Substitutions in a minibinder against the glutamate mutase S-chain

The target is the glutamate mutase S-chain from Streptomyces venezuelae.

Target sequence: MTPSARPQPLRSPEPSRRVLLTTGSSDAHTWNLVHLQLFLEEHGHSVLNLGPCVPEQLLVDTARMTSPDLVVLSSVNGHGHQDGLRAARALRADRKTRTVPMVIGGLLGISPEGAETRTAELLDAGYDEVYADGTPPTALLRRLAGLGGACTGRAAA

Starting binder sequence: SSKSKKRKRIRRILEKELELIENFFKYNDLSEKEIKEARKKMKDGLEYLLKQEGVSKKEIDKALKIWDKMFDLAKKGKFDEAREFLKKQ

Modelled complex:
């Protein structure tokens, strides 16, 4: 009962993670999501890509059914702050998804004013990291590698 | 060959694009204006991705035409036809 034989990453000691990749509910851009998906898959991770314009309930339902190791919200339309807050509230309100690790990146606001406030609000809502626009996708690899260890700040409290 | 590997890469990209197009229409009830705006952004994103992959202008133009056909079929709810169309490319 073996699934199709796909090439495995050559570096076997790094764990394969399950990533739920999405945009915010108002974002129609898909090119960033396909790029990230291909990049993550080439590094041995499993990706479920929900695509553009993802309703909040679809995100929650999928996270409940698939139990991802990381939820990645990517935005290029400047509404990432608002979409990100709604997504985090929805996931944190559901008992089964309340503790899922989450990160967000892309164009989170239209102007640079308030960027620190937007970042702080997203972190308070439950995002584990907020990536600035232009952050390379290797930041996701470092985050995924860290999931099996201690979360920054959690053990030190 | 090198050309064969690049064509397989483009096909893989188009397969993922089709899945995203299907999700776009499946989960949303959008006006014609909203569909037109989203279509432009999605197509521009594909063109950008193919340029970053080093795909020639000729092959980009071909992929965009395939993408347009898949989008038109998906807009009509003909998802199986879009998938079969891609397979024949």
């Amino acid at each position: 009962m073996t699934p199709s034989a796909r090439p495995q990453p050559l570096r076997s000691p790094e764990p394969s993670r399950r990533v739920l990749l999405t945009t915010g509910s108002s974002d129609a851009h898909t090119w960033n999501l396909v790029h990230l998906q291909l990049f993550l898959e080439e590094h041995g991770h499993s990706v479920l890509n929900l695509g553009p314009c993802v309703p909040e309930q679809l995100l929650v339902d999928t996270a409940r059914m698939t139990s991802p190791d990381l939820v990645v919200l990517s935005s290029v339309n400047g509404h990432g702050h608002q979409d990100g807050l709604r997504a985090a509230r929805a996931l944190r309100a559901d008992r089964k998804t309340r503790t899922v690790p989450m990160v967000i990146g892309g164009l989170l606001g239209i102007s640079p004013e308030g960027a620190e406030t937007r970042t702080a609000e997203l972190l308070d809502a439950g995002y584990d990291e907020v990536y600035a626009d232009g952050t390379p996708p290797t930041a996701l690899l470092r985050r995924l590698a860290g999931l099996g260890g201690a979360c920054t700040g959690r053990a030190a409290a | 060959s090198s050309k064969s590997k690049k064509r397989k890469r483009i096909r893989r990209i188009l397969e993922k694009e089709l899945e995203l197009i299907e999700n776009f229409f499946k989960y949303n009830d959008l006006s014609e204006k909203e569909i037109k705006e989203a279509r432009k952004k999605m197509k521009d994103g594909l063109e950008y991705l193919l340029k970053q992959e080093g795909v020639s202008k000729k092959e980009i133009d071909k992929a965009l035409k395939i993408w347009d056909k898949m989008f038109d079929l998906a807009k009509k709810g003909k998802f199986d036809e879009a998938r079969e169309f891609l397979k024949k490319q």

All structures and binding outcomes described here come from computer prediction rather than measurement.

What happens if the binder's first helix takes R to P at position 9 and E to K at position 17? Predicted affinity decreases sharply. In the starting design, R9 lies against the target's L38 and forms a salt bridge with its E42, while E17 grazes its T30 and V34. The mutant cannot be placed reliably on the target. Proline disrupts helices and lysine reverses the charge at 17, so either could be responsible.

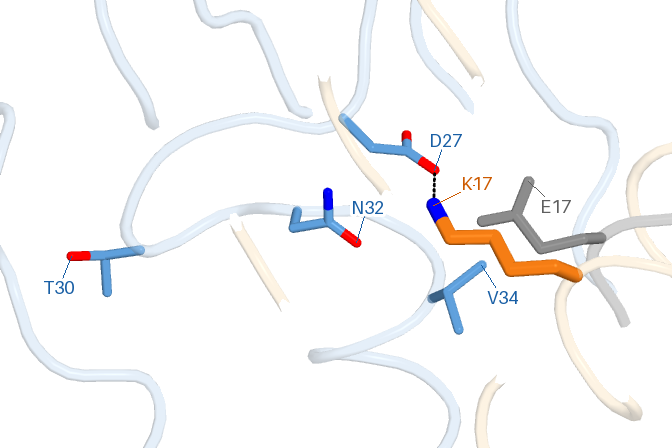
E to K at position 17 near T30 and V34, with the old side chain gray, the new one orange and target residues blue, as in all the close-ups. Here and below, any dashes link polar atoms that lie close in one sampled model; only those that persist from model to model count as bonds in the text.

How does the second helix respond to G to W at position 45 and L to H at position 49? This mutant scores far below the starting design. G45 only brushes the target's W31, and L49 rests on its V34 and H35. No dependable bound arrangement emerges afterward. Tryptophan may be too bulky here, and histidine may be too polar to replace leucine.

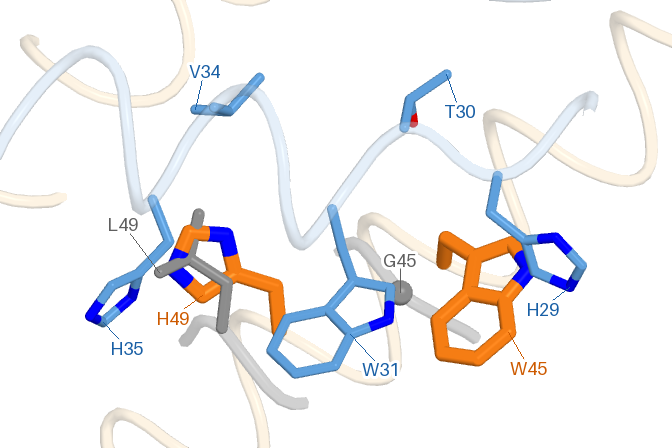
G to W at position 45 and L to H at position 49, with the target's W31, V34 and H35.

What about R to E at position 9, E to D at 19, L to I at 20 and K to S at 41? The calculation strongly disfavors them. Besides R9, they remove L20, which sits on the target's T30, N49 and G51, and K41, which leans on its H29; E19 has no lasting contact. The mutant's placement is uncertain. Repulsion between the new glutamate and the target's E42 is one of several possible causes.

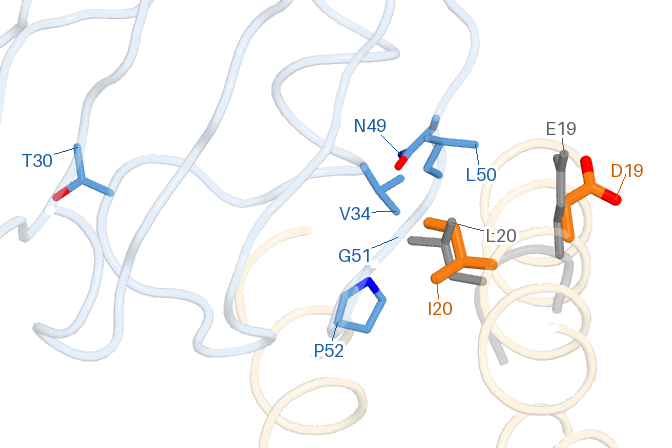
L to I at position 20 and E to D at position 19, with the target's T30, N49 and G51.

Suppose E to D at position 19 and L to I at 20 come instead with A to S at 38 and L to I at 49? Predicted binding is weaker than at the start. The binder's A38 only skims the target's A28, whereas both leucines make substantial contacts, and again no reliable complex is found. Isoleucine branches closer to the backbone than leucine, so shape may matter, though no single substitution can be blamed.

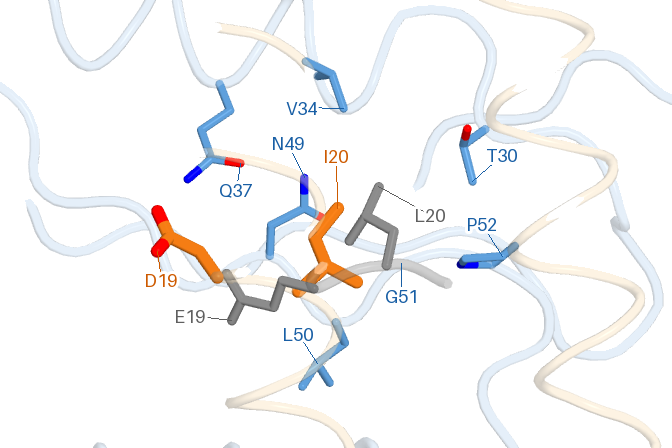
L to I at position 20 and E to D at position 19, near the target's T30, V34, N49 and G51.

What does K to M at position 16 do alone? Predicted affinity increases greatly, and this becomes the best design so far. K16 lies across the target's V34, Q37 and L38 and forms a salt bridge with its E41. Methionine keeps the packing and gives up the bridge, while the binder's R9 comes off L38. The likely explanation is that this largely nonpolar patch suits a flexible, uncharged chain better than a charged one.

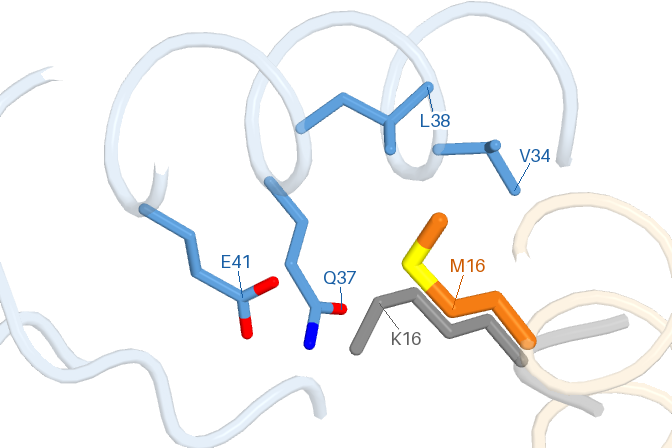
K to M at position 16, with the target's V34, Q37, L38 and E41.

With M16 in place, what comes of K to Q at position 41? The mutant scores about level with the best design so far and is not kept. Lysine rests against the target's H29; glutamine does too, and also hydrogen bonds to it and touches A28. Added contacts need not raise predicted affinity, perhaps because an exposed hydrogen bond merely replaces one to water.

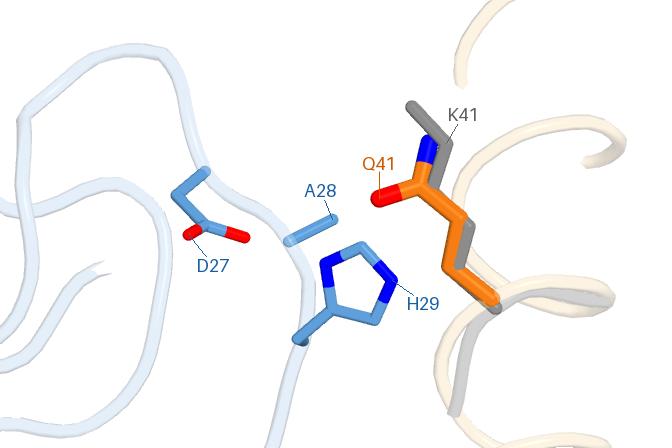
K to Q at position 41, with the target's A28 and H29.

Where do E to K at position 17, L to F at 20, A to S at 38 and L to K at 49 lead? The mutant ranks far worse than the best design so far. In that design, E17 hydrogen bonds to the target's T30 and touches V34, L20 nestles among T30, L33, N49 and G51, L49 covers V34, and A38 just reaches A28. The new contacts cannot be established. Crowding at 20 and positive charges beside V34 are both plausible causes.

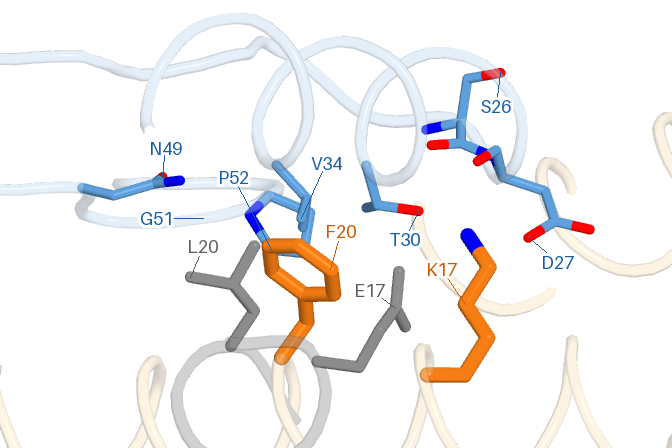
L to F at position 20 and E to K at position 17, with the target's T30, V34, N49 and G51.

How about Y to N at position 27, K to Q at 41, Y to F at 48 and Q to M at 52? The calculation favors this set, and all four pass into the best design so far. N27 still touches the target's L58, Q41 adds a hydrogen bond to H29, and F48 stays on W31 as tyrosine did. M52 reaches the target's H35, where glutamine had no stable partner. A more hydrophobic second helix may help, but the credit cannot be divided, and Q41 alone made little difference.

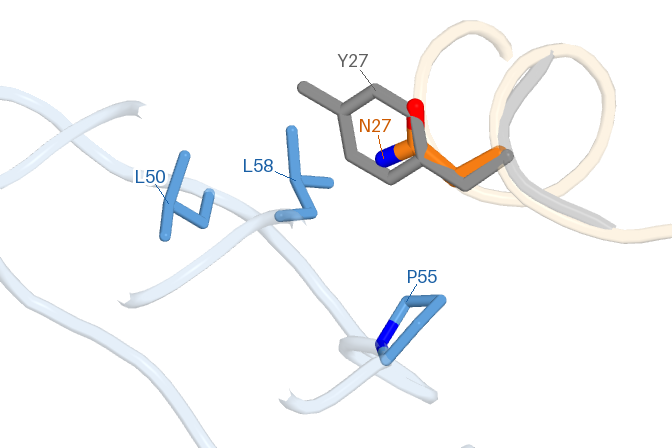
Y to N at position 27, with the target's L50, P55 and L58.

What follows from R to K at position 9 and E to M at 17? Predicted affinity decreases relative to the best design so far. Lysine loses arginine's salt bridge to the target's E42, barely reaching that residue or L38. Methionine keeps contact with V34 but loses glutamate's hydrogen bond to T30, and the binder's L49 slips off W31. That hydrogen bond may be valuable, although this pair does not isolate it.

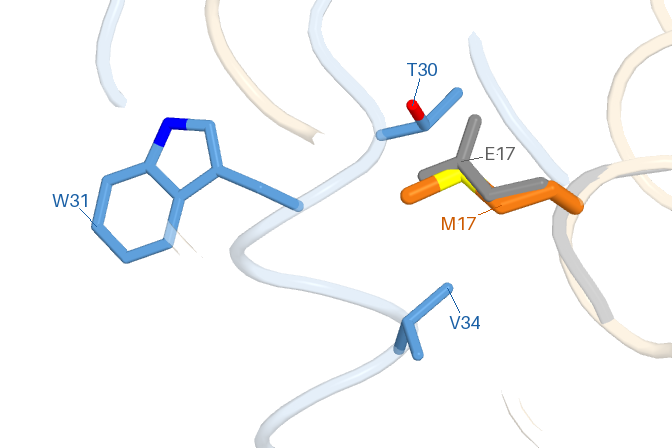
E to M at position 17, with the target's T30, W31 and V34.

And L to I at position 49 by itself? Predicted binding is much weaker. Isoleucine meets the same target residues as leucine, W31, V34 and H35. Elsewhere, the binder's L20 loses the target's G51 and M52 loses H35, while M42 gains P52. These shifts suggest that branching near the backbone changes how the helices sit, though they do not fully explain so large a drop.

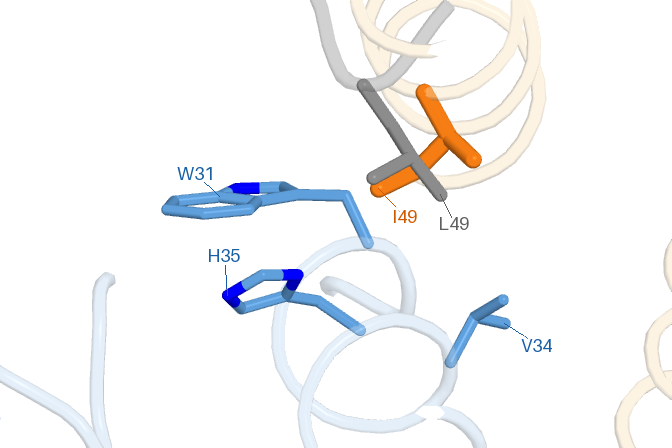
L to I at position 49, with the target's W31, V34 and H35.

What is the effect of E to Q at position 19 with F to Y at 24? The mutant ranks better, and both are carried into the best design so far. Position 19 has no persistent target contact before or after, and tyrosine lies on the target's P52 and C53 just as phenylalanine did, a natural pairing of aromatic ring and proline. The binder's Q41 even loses its hydrogen bond to H29. The contacts leave this gain unexplained.

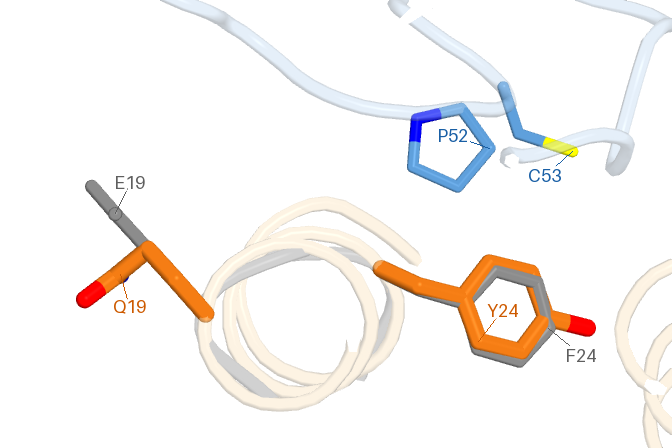
F to Y at position 24 and E to Q at position 19, with the target's P52 and C53.

Now what of I to M at position 13, M to Y at 16, L to R at 49 and M to F at 52? They score far below the best design so far. There, I13, M16 and L49 converge on the target's V34, with I13 and M16 also covering L38, and M52 now rests on W31. The mutant has no trustworthy placement. Rigid rings and a charge probably fit this cluster poorly.

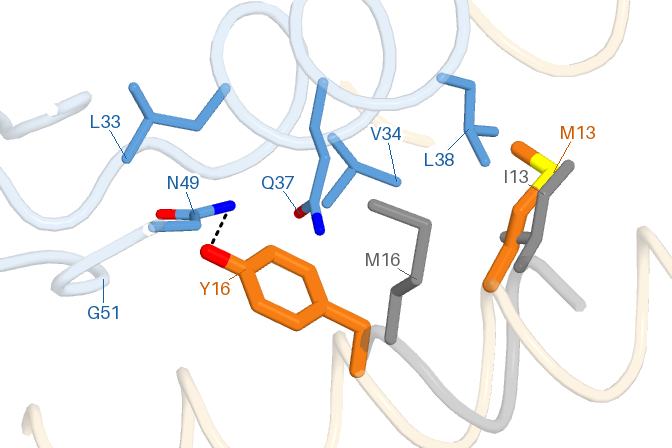
M to Y at position 16 and I to M at position 13, with the target's V34, Q37 and L38.

How do A to Q at position 38 and G to A at 45 fare? Both together are heavily disfavored by the calculation. The original residues scarcely reach the target, whereas Q38 presses on its A28 and P52 and A45 on its W31. Meanwhile the binder's L20 loses the target's G51. The larger side chains may prop the surfaces apart, so light contact need not mean spare room.

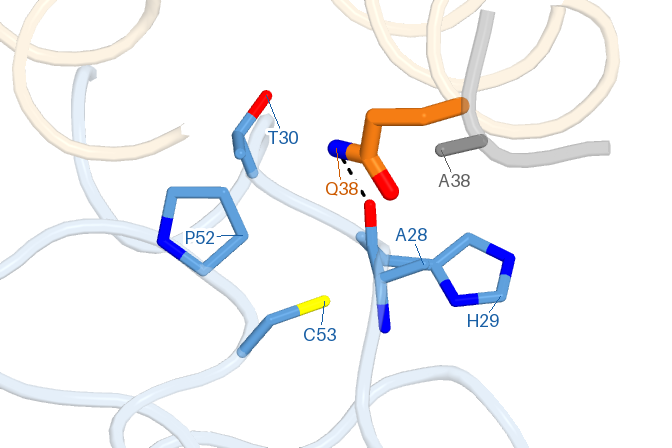
A to Q at position 38, with the target's A28 and P52.

What does R to L at position 9 change? Predicted affinity stays about the same, and arginine is retained. Leucine trades the salt bridge to the target's E42 for packing on L38, and the binder's L49 regains H35. The bridge therefore appears replaceable, which hints that losing it was not the main problem in earlier mutants at this position.

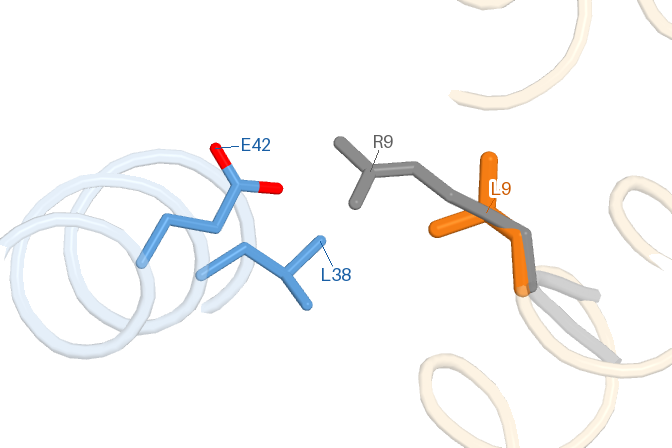
R to L at position 9, with the target's L38 and E42.

What results from E to K at position 17, L to T at 20, N to H at 23 and L to Q at 49? The mutant ranks far worse than the best design so far. N23 hydrogen bonds to the backbone of the target's N49 and touches L50, while E17, L20 and L49 hold the region around T30 and V34. No convincing complex remains. Replacing both leucines with polar residues while altering two hydrogen bonding side chains probably removes too much support.

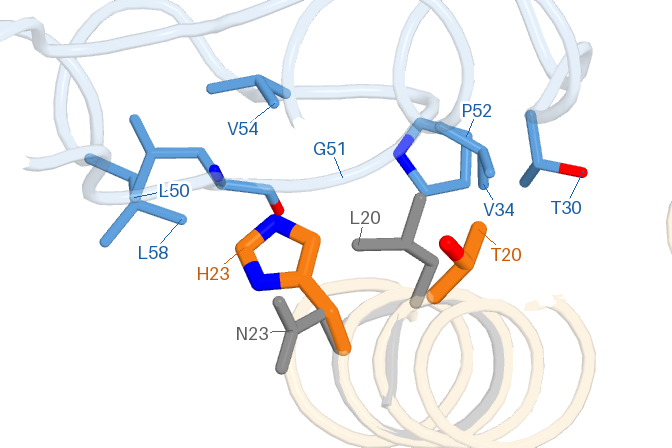
L to T at position 20 and N to H at position 23 near the target's T30, L50 and G51, with the mutant laid onto the earlier design's pose.

How does the binder take R to L at position 12, L to V at 20, Y to R at 24 and F to I at 48? Predicted binding is far weaker. Beforehand, R12 forms a salt bridge with the target's E41, L20 sits by T30 and G51, Y24 covers P52 and C53, and F48 meets W31. Where the mutant would sit is unclear. A shorter chain at 20 and the loss of both rings could each contribute.

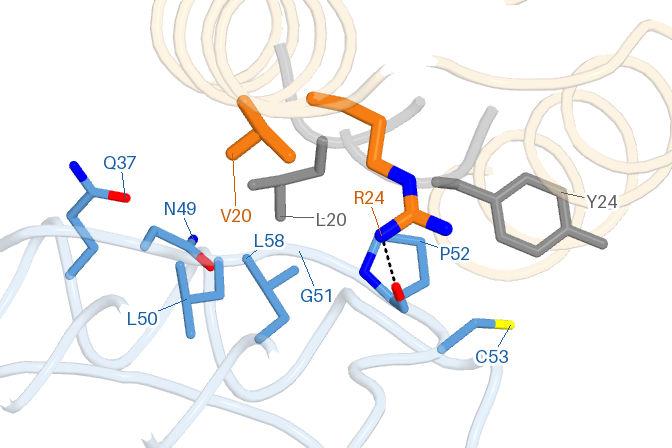
L to V at position 20 and Y to R at position 24, with the target's N49, G51, P52 and C53.

The best design overall carries M16, Q19, Y24, N27, Q41, F48 and M52. It scores far above the starting design, and its interface is predicted with confidence.

Final binder sequence: SSKSKKRKRIRRILEMELQLIENYFKNNDLSEKEIKEARKQMKDGLEFLLKMEGVSKKEIDKALKIWDKMFDLAKKGKFDEAREFLKKQ

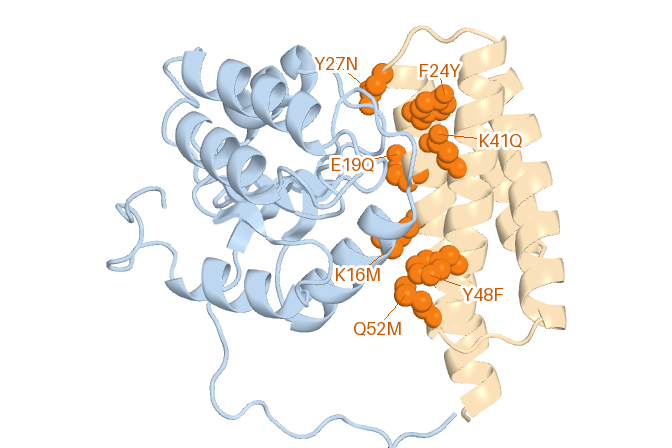
The whole final complex, with the target pale blue, the binder pale orange and side chains that differ from the start as orange spheres.

So what does this target want from a binder? The predictions favor hydrophobic cover for its V34 and L38, supplied by the binder's I13, M16 and L49. Methionine over lysine at 16 and leucine over isoleucine at 49 are the clearest preferences, since each was tested alone. They also favor leucine at 20 against the target's T30, L33, N49 and G51, an aromatic ring at 24 on P52 and C53, and F48 and M52 on W31, although that evidence comes from combined substitutions.

Around this core, the favored design keeps hydrogen bonds from the binder's E17 to the target's T30 and from N23 and N28 to the target's backbone, with a salt bridge from R12 to the target's E41. Position 9 accepts arginine or leucine, and position 41 lysine or glutamine. The calculations argue against replacing either leucine at 20 or 49, putting lysine at 17, or enlarging the small residues at 38 and 45 together.